# Mutating a nanobody against a clostridial CXXX repeat peptide modification protein

The target is a CXXX repeat peptide modification system protein from Clostridium, and the sequence used here may represent one domain of it. The binding site is helical, with hydrophobic side chains set among charged and polar ones. The binder is a 118-residue nanobody (VHH). All structures are computer models, and every effect on binding is a prediction drawn from them, with nothing measured.

Target sequence: MDEKVLGQIKKEERDIIQDLYERINSLESLAITLSEKSLDTDEEEMFYTKLLKDFNETNRKYNDFWKYISNKYNVTLGKCYIDFSDCLIYSAE

Starting nanobody: QVQLVESGGGLVQAGGSLRLSCAASRSDIRVLEIGWYRQAPGKQRELVADILSSGRANYADSVKGRFTIARDNAKNTAYLQMNSLKPEDTAVYYCNALILDGRLGELWGQGTQVTVSS

Predicted complex (target, then binder):
């Protein structure tokens, strides 16, 4: 066991950030896939536009929630991660 | 890393024109979407215009017919031509882009003041 625990978040906080994380990954995967295709109809272009906006919005919420976590638990953004199964904040260094 | 470099703001009389530009600092990445938001004092930031790599543009209703967005994909640069400016267009204009460099990332420019005097 070599990972350092920095804190423990509440289950409700875990649920929020996990949902955002999973939605970001899904939106990103689809956006990357569509970015590699020729979009031939107006409907396809409109769907792609909305997808990019949804990604941006969800990503902003995720980053804002991490700022909240960082301030509340006194951890440094980009140097930790959360294991959703145990709600613990681990050092990523 | 990647930065958005903005230029072109300033002070202009009503009815005048300004041209904003925004360039990604690297040309070896994909810019999926690029455009401008603006924020006036006491108001929320709002989309002005954006443009996909395909050239498809979207505009806020308040600027349709007066503003034109274009992009040069080879330079990862966008341009916003603002004509028939009104005092209501006074705001800080922020370049915004969604880039792909292995992962998707949203970037914001530093903002540039546009002031339209009556």
């Amino acid at each position: 066991m070599d990972e350092k625990v920095l804190g423990q978040i509440k289950k409700e906080e875990r649920d929020i950030i996990q949902d955002l994380y999973e939605r970001i990954n899904s939106l990103e995967s689809l956006a990357i896939t569509l970015s590699e295709k020729s979009l031939d109809t107006d409907e396809e272009e409109m769907f792609y536009t909305k997808l990019l906006k949804d990604f941006n919005e969800t990503n902003r919420k995720y980053n804002d929630f991490w700022k909240y976590i960082s301030n509340k638990y006194n951890v440094t953004l980009g140097k930790c991660y959360i294991d959703f199964s145990d709600c613990l904040i681990y050092s990523a260094e | 890393q990647v930065q958005l470099v903005e230029s072109g703001g300033g002070l202009v009389q009503a009815g005048g024109s300004l041209r904003l530009s925004c360039a990604a600092s690297r040309s070896d990445i994909r810019v999926l979407e690029i455009g401008w938001y603006r924020q006036a004092p006491g108001k929320q930031r709002e989309l002005v215009a954006d443009i996909l790599s395909s050239g498809r543009a979207n505009y806020a209703d308040s600027v349709k017919g007066r503003f034109t967005i274009a992009r040069d994909n080879a330079k990862n640069t966008a341009y916003l031509q603002m004509n028939s400016l009104k005092p209501e267009d006074t705001a800080v204009y922020y370049c915004n882009a969604l880039i792909l460099d292995g992962r998707l990332g949203e970037l914001w420019g530093q903002g540039t003041q546009v002031t339209v005097s009556s």

Residues are numbered sequentially along each chain, without an antibody numbering scheme. The target presents a hydrophobic surface made of Ile32, Tyr48, Leu52 and Phe55, along with polar Ser35 and Asn56, acidic Glu28, Asp42 and Glu45, and basic Lys53 and Arg60. All three of the nanobody's binding loops, CDR1 to CDR3, touch this site. Each step makes one mutation in the running best, initially the starting nanobody, and is compared with it.

## Step 1: R30S

R30S, in CDR1, is predicted to impair binding severely. Binder Arg30 lies against target Ser35 and hydrogen-bonds to both its side chain and its backbone. With serine, the nanobody cannot be placed reliably on the target. Serine can also form hydrogen bonds, but it probably lacks the reach to replace arginine here. Arg30 stays.

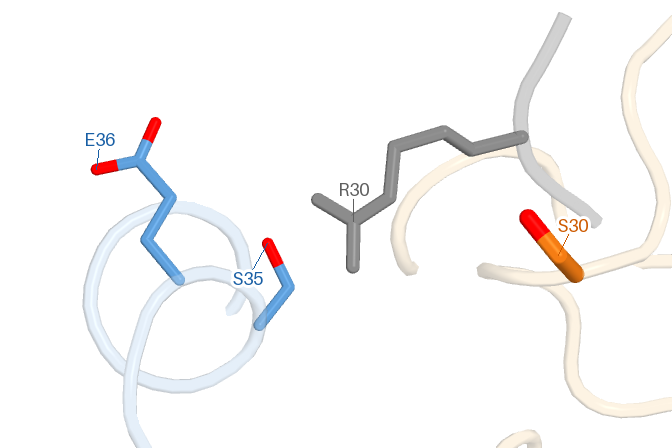
R30S near target Ser35 and Glu36, with the variant laid onto the earlier pose; in the close-ups the old side chain is gray, the new one orange and target residues blue. Only one of the repeated predictions is pictured each time, with dashes for its possible hydrogen bonds; the description keeps to bonds found in a majority of the models.

## Step 2: G105I

G105I, in CDR3, is predicted to improve binding. Neither glycine nor isoleucine makes a steady contact with the target, but the neighboring binder Leu104 gains packing against target Ile32. The effect may be indirect: a β-branched residue restricts the backbone far more than glycine and could help hold the loop in shape. This variant becomes the running best.

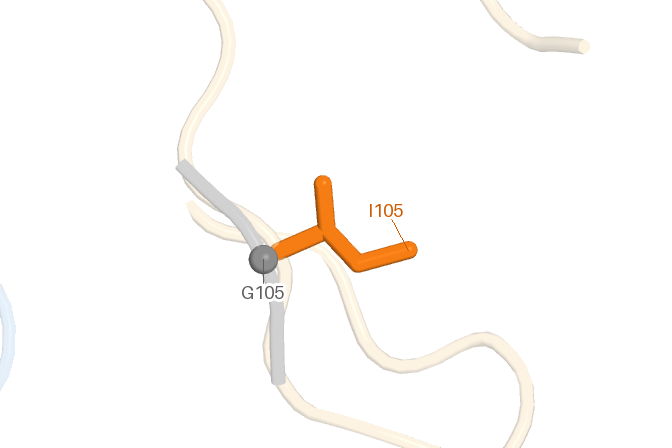
G105I, with no target residue close enough to be drawn.

## Step 3: E106L

With E106L, in CDR3, predicted affinity is much lower. Binder Glu106 rests against target Asn56 and forms a salt bridge with target Arg60. Leucine touches target Asn56 and Asn59 but cannot pair with the arginine, and binder Leu104 loses its contact with target Ile32. A hydrophobic side chain appears to be a poor exchange for a charge pair on this polar surface. The mutation is dropped.

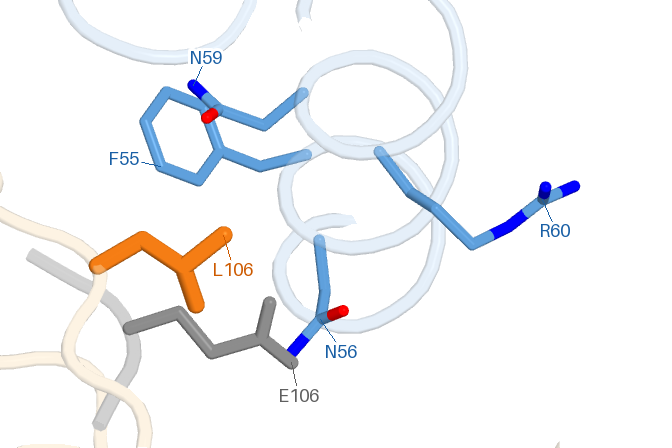
E106L with target Phe55, Asn56, Asn59 and Arg60.

## Step 4: R56K

R56K, in CDR2, is predicted to be tolerated, with little change in binding. Binder Arg56 forms a salt bridge with target Asp42 and lies along target Glu45. Lysine keeps the Glu45 contact and loses the bridge. That particular pairing therefore seems dispensable, although the retained positive charge may still suit this acidic patch. With no gain, the running best keeps arginine.

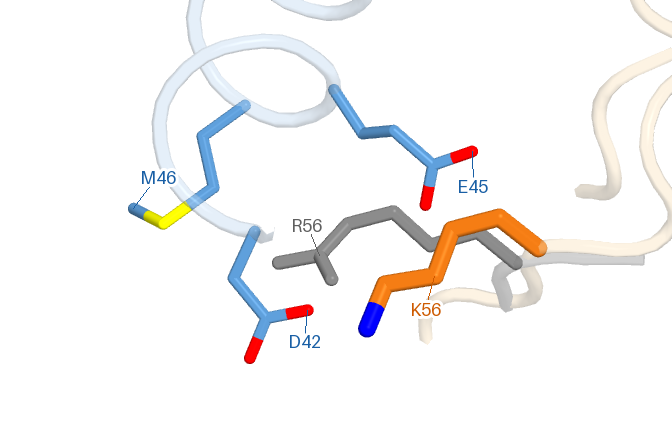
R56K with target Asp42, Glu45 and Met46.

## Step 5: L52G

The CDR2 mutation L52G is expected to give a far weaker binder. Binder Leu52 packs against the ring of target Tyr48, whereas glycine has no side chain and keeps no steady contact. The nanobody shifts on the target, and binder Leu32 comes away from target Ser35. The leucine–tyrosine contact likely helps set the position of the whole binder, and leucine is retained.

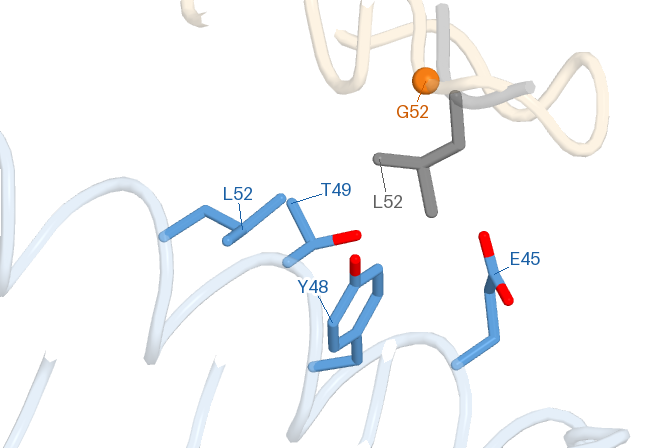
Binder L52G with target Glu45, Tyr48, Thr49 and Leu52.

## Step 6: E106Y

E106Y is predicted to be highly damaging. It removes the CDR3 glutamate that touches target Asn56 and pairs with target Arg60, and the models yield no dependable binding arrangement. Like leucine, tyrosine lacks the negative charge, and its bulk may add to the cost. Glu106 remains.

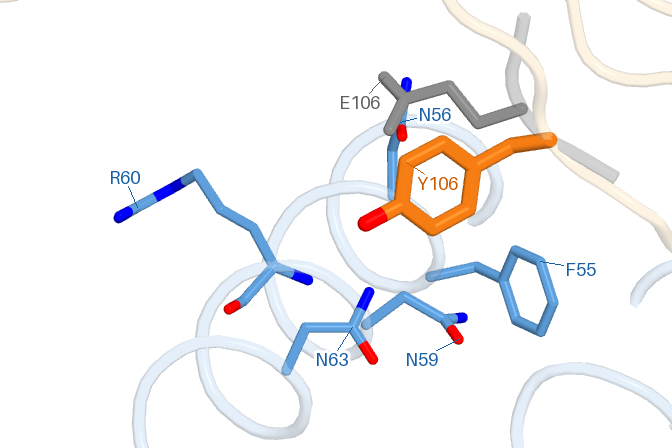
E106Y with target Phe55, Asn56, Asn59, Arg60 and Asn63.

## Step 7: L52R

The L52R variant ranks far worse than the running best. Like the CDR2 leucine it replaces, arginine contacts target Tyr48. It also adds a salt bridge to target Glu45 and hydrogen bonds to the Glu45 backbone and to target Thr49. Elsewhere, binder Asp50 loses its bridge to target Lys53, and binder Leu104 loses target Ile32.

New polar contacts do not guarantee a better design. Accommodating a long, charged side chain may disturb the surrounding fit, and together with the glycine result this suggests a preference for a compact hydrophobic residue. The mutation is not kept.

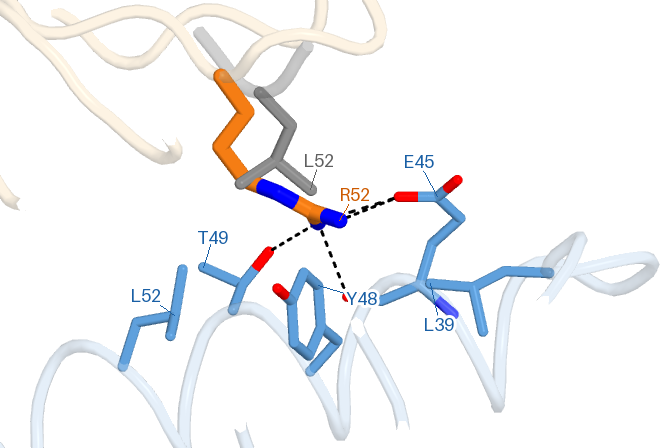
Binder L52R with target Leu39, Glu45, Tyr48, Thr49 and Leu52.

## Step 8: L104F

Predicted affinity falls sharply with L104F, in CDR3. Binder Leu104 fits against target Glu28, Ile32 and Phe55, while its backbone hydrogen-bonds to Glu28. The phenylalanine variant has no reliably modelled position on the target. Since both residues are hydrophobic, the likely problem is shape: a rigid ring may not fit where the branched leucine does. Leu104 stays.

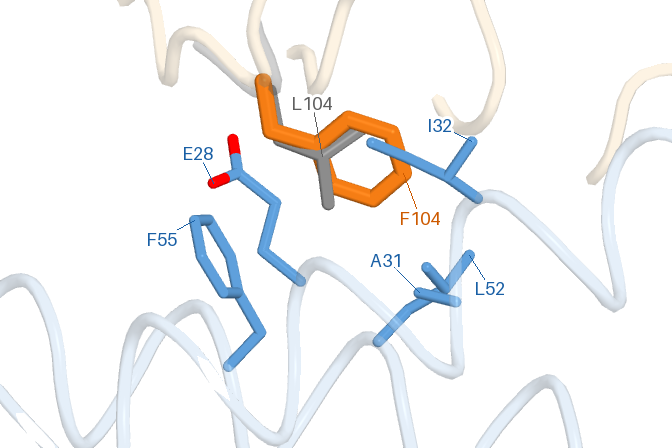
L104F with target Glu28, Ala31, Ile32, Leu52 and Phe55.

## Step 9: D50N

D50N, in CDR2, leaves predicted binding essentially unchanged. Binder Asp50 forms a salt bridge with target Lys53, and the similarly sized but neutral asparagine makes no lasting target contact. The bridge seems to contribute little in this design, perhaps because binder Glu33 also pairs with the same lysine. Aspartate is carried forward.

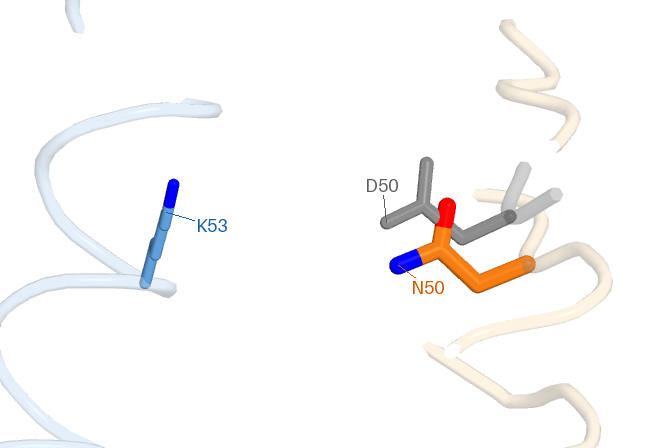
D50N with target Lys53.

## Step 10: L104S

L104S is predicted to impair binding greatly. Serine gives up the hydrophobic bulk that the CDR3 leucine sets against target Ile32 and Phe55, and the placement of the nanobody becomes uncertain. Its backbone could in principle still bond to target Glu28, so the loss probably reflects the missing side-chain packing. The running best is unchanged.

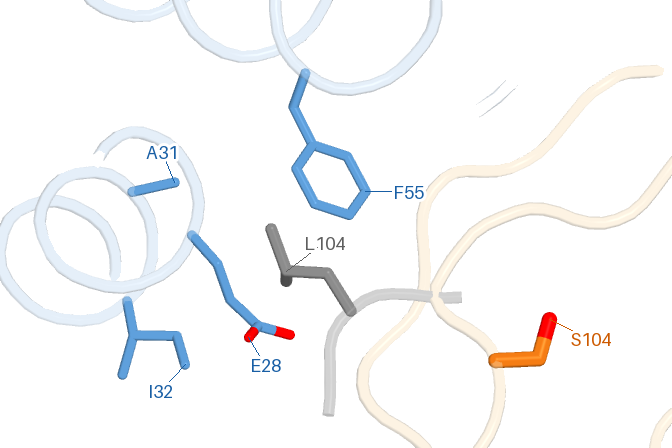
L104S, laid onto the earlier pose, with target Glu28, Ala31, Ile32 and Phe55.

## Step 11: E33L

E33L, in CDR1, is predicted to be advantageous. Binder Glu33 lies against target Leu52 and forms a salt bridge with target Lys53. Leucine gives up the bridge and packs against both residues. A nonpolar side chain plausibly suits the target's leucine and the hydrocarbon stem of its lysine, and it avoids the cost of partly burying a carboxylate. Binder Asp50 still pairs with the lysine's charge.

Binder Leu104 loses its contact with target Ile32, so that contact is apparently not essential. The variant, carrying G105I and E33L, becomes the running best.

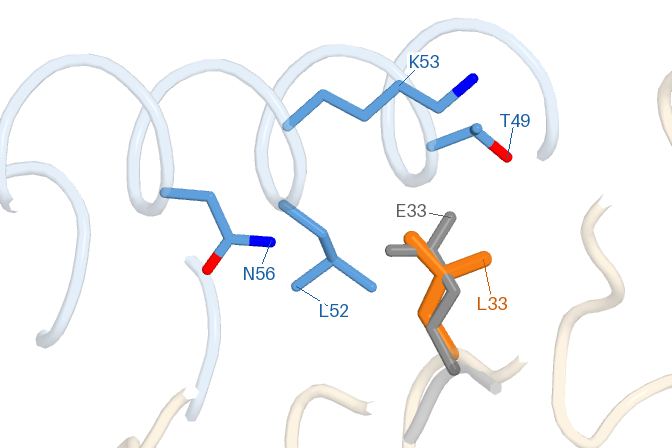
E33L with target Thr49, Leu52, Lys53 and Asn56.

## Step 12: E106Q

The E106Q variant is expected to be a weaker binder. Glutamine keeps the CDR3 contact with target Asn56 but loses the salt bridge to target Arg60. Because it nearly matches glutamate in size and shape, this is the cleanest evidence that the charge itself matters. The penalty is milder than those seen with leucine and tyrosine, possibly because glutamine preserves the shape and polarity. Glutamate is kept.

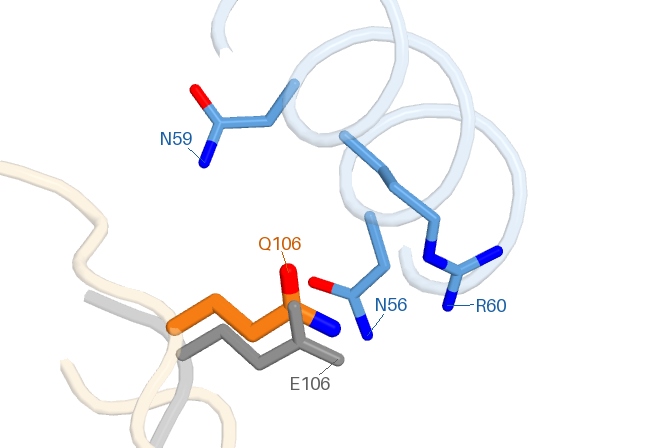
E106Q with target Asn56, Asn59 and Arg60.

## Step 13: L104H

L104H ranks far worse. In the running best, this CDR3 leucine packs against target Glu28 and Phe55 and makes its backbone hydrogen bond to Glu28. Histidine leaves the models without a trustworthy complex. Its flat, polar ring probably reproduces neither the shape nor the hydrophobicity of leucine, and it is discarded.

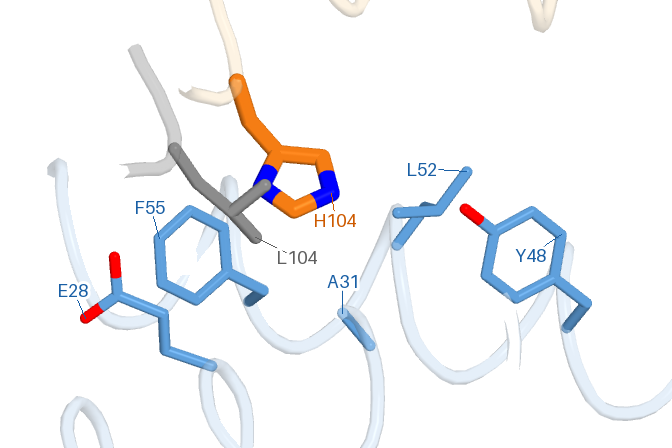
L104H with target Glu28, Ala31, Tyr48, Leu52 and Phe55.

## Step 14: L98D

L98D, in CDR3, is predicted to be tolerated, ranking about level with the running best. Binder Leu98 packs against target Leu52, Phe55 and Asn56. Aspartate keeps the Leu52 contact, loses Phe55 and hydrogen-bonds to Asn56.

Nearby contacts rearrange. Binder Leu33 trades target Lys53 for Thr49, binder framework residue Tyr37 hydrogen-bonds to target Lys53, and binder Leu104 reaches target Leu52. These gains may offset the lost packing, with aspartate close enough to leucine in length to fit. The running best retains Leu98.

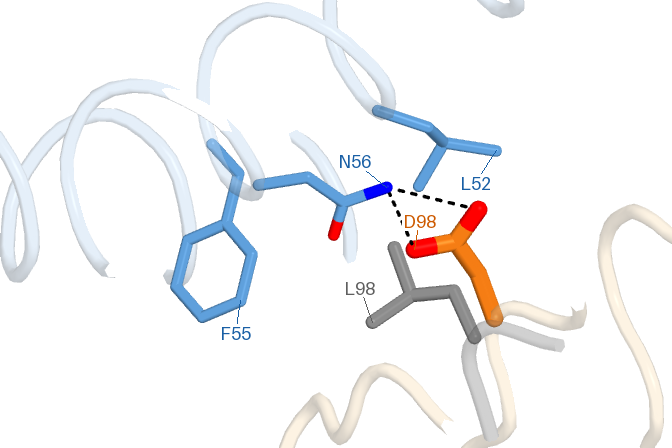
L98D with target Leu52, Phe55 and Asn56.

## Step 15: L104Y

L104Y is predicted to be severely damaging. Replacing the leucine that sits against target Glu28 and Phe55 again gives no credible bound arrangement, so the new contacts cannot be read. Phenylalanine, histidine and tyrosine all introduce rings, while serine is small and polar. Their shared outcome suggests that this position needs an aliphatic side chain of about leucine's size. Leu104 remains.

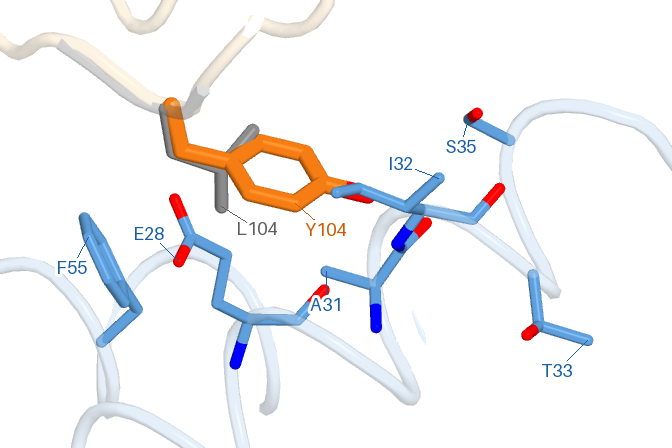
L104Y, laid onto the earlier pose, with target Glu28, Ala31, Ile32, Thr33, Ser35 and Phe55.

## Step 16: L98Q

Predicted affinity is lower with L98Q. Like aspartate, glutamine keeps the contact with target Leu52, gives up leucine's packing on target Phe55 and hydrogen-bonds to target Asn56. Binder Leu33 gains a contact with target Thr49, and binder Glu106 gains a hydrogen bond to target Asn56. The contacts do not clearly explain why glutamine fares worse than aspartate, though its extra length may be harder to accommodate. It is not carried forward.

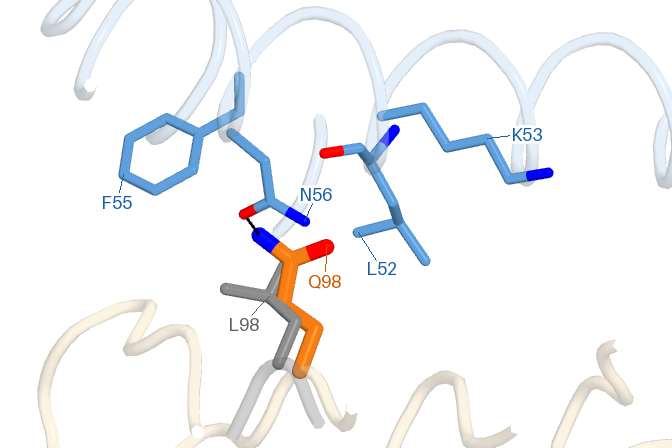
L98Q with target Leu52, Lys53, Phe55 and Asn56.

## Step 17: R103T

R103T, in CDR3, makes no appreciable difference to predicted binding. Binder Arg103 forms a salt bridge with target Glu28 in the starting design, but only grazes it in the running best. Threonine's contact is equally faint, which suggests that this side chain now contributes little. Arginine stays in place.

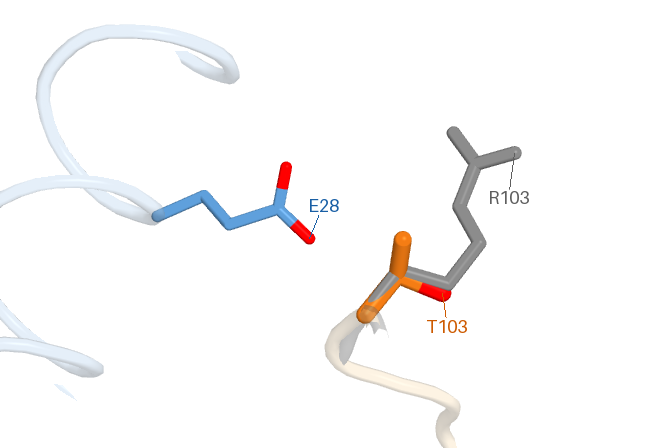
R103T with target Glu28.

## Step 18: L98Y

L98Y is expected to give a much weaker binder. Tyrosine keeps leucine's contacts with target Leu52 and Asn56 but touches target Lys53 instead of Phe55. Binder Arg56 gains a salt bridge to target Glu45, binder Leu104 reaches target Leu52, and binder Glu106 hydrogen-bonds to target Asn56.

Against these gains, binder Glu106 loses its bridge to target Arg60, binder Leu32 loses target Ser35, and binder Leu33 loses target Lys53. The large ring likely pushes its neighbors out of register, consistent with a penalty that grows with length from aspartate through glutamine to tyrosine. Leu98 is retained.

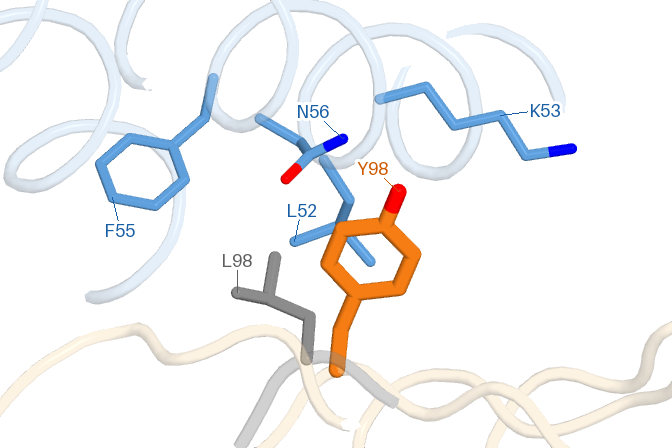
L98Y with target Leu52, Lys53, Phe55 and Asn56.

## Step 19: D50E

With D50E, in CDR2, predicted affinity is about the same. The longer glutamate preserves the salt bridge to target Lys53 and also packs against that residue, while binder Leu33 loses its own contact with it. One contact seems simply to replace another. The running best keeps Asp50.

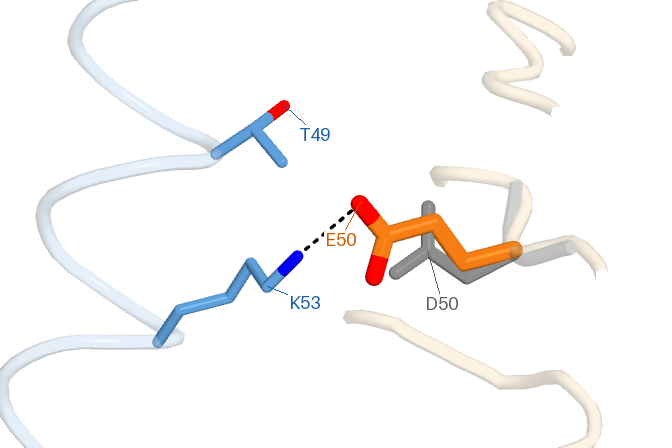
D50E with target Thr49 and Lys53.

## The final design

The best design overall carries G105I and E33L. It ranks far better than the starting nanobody, and its interface is modelled with confidence. The model also shows a hydrogen bond from binder Ser54 to target Glu45.

Final nanobody: QVQLVESGGGLVQAGGSLRLSCAASRSDIRVLLIGWYRQAPGKQRELVADILSSGRANYADSVKGRFTIARDNAKNTAYLQMNSLKPEDTAVYYCNALILDGRLIELWGQGTQVTVSS

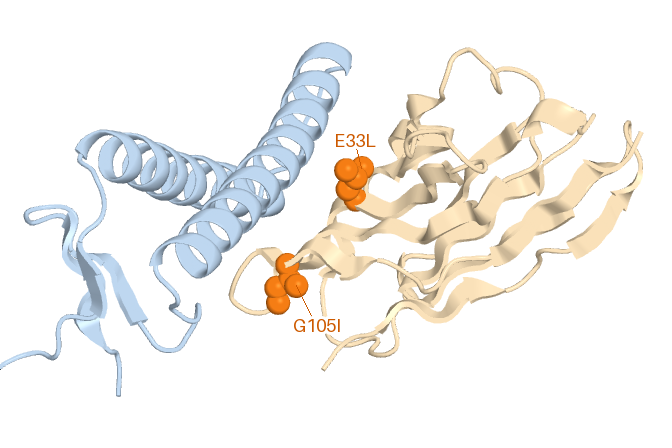
The whole final complex, with the target in pale blue, the binder in pale orange and the side chains that differ from the start as orange spheres.

## What the target wants from a binder

The predictions favor leucine-sized aliphatic side chains against the target's hydrophobic surface. Binder Leu104 on target Phe55 and Glu28, and binder Leu52 on target Tyr48, tolerate none of the replacements tried. Binder position 33 prefers leucine to glutamate beside target Leu52 and Lys53. Binder position 98 accepts leucine or aspartate, but not the longer glutamine or tyrosine. Binder Leu32 and Leu100 add packing, although neither is tested.

Among polar contacts, the models favor a long hydrogen-bonding side chain at binder position 30, where arginine reaches target Ser35, and a negative charge at binder position 106, facing target Arg60. Binder positions 50, 56 and 103 are more forgiving of the changes tried. Isoleucine is favored over glycine at binder position 105, possibly because it steadies CDR3.

The changes predicted to be harmful are rings at binder positions 98, 104 and 106, small residues at 30, 52 and 104, arginine at 52, and loss of the charge at 106. Extra hydrogen bonds or salt bridges are not expected to help when they come at the cost of the existing fit.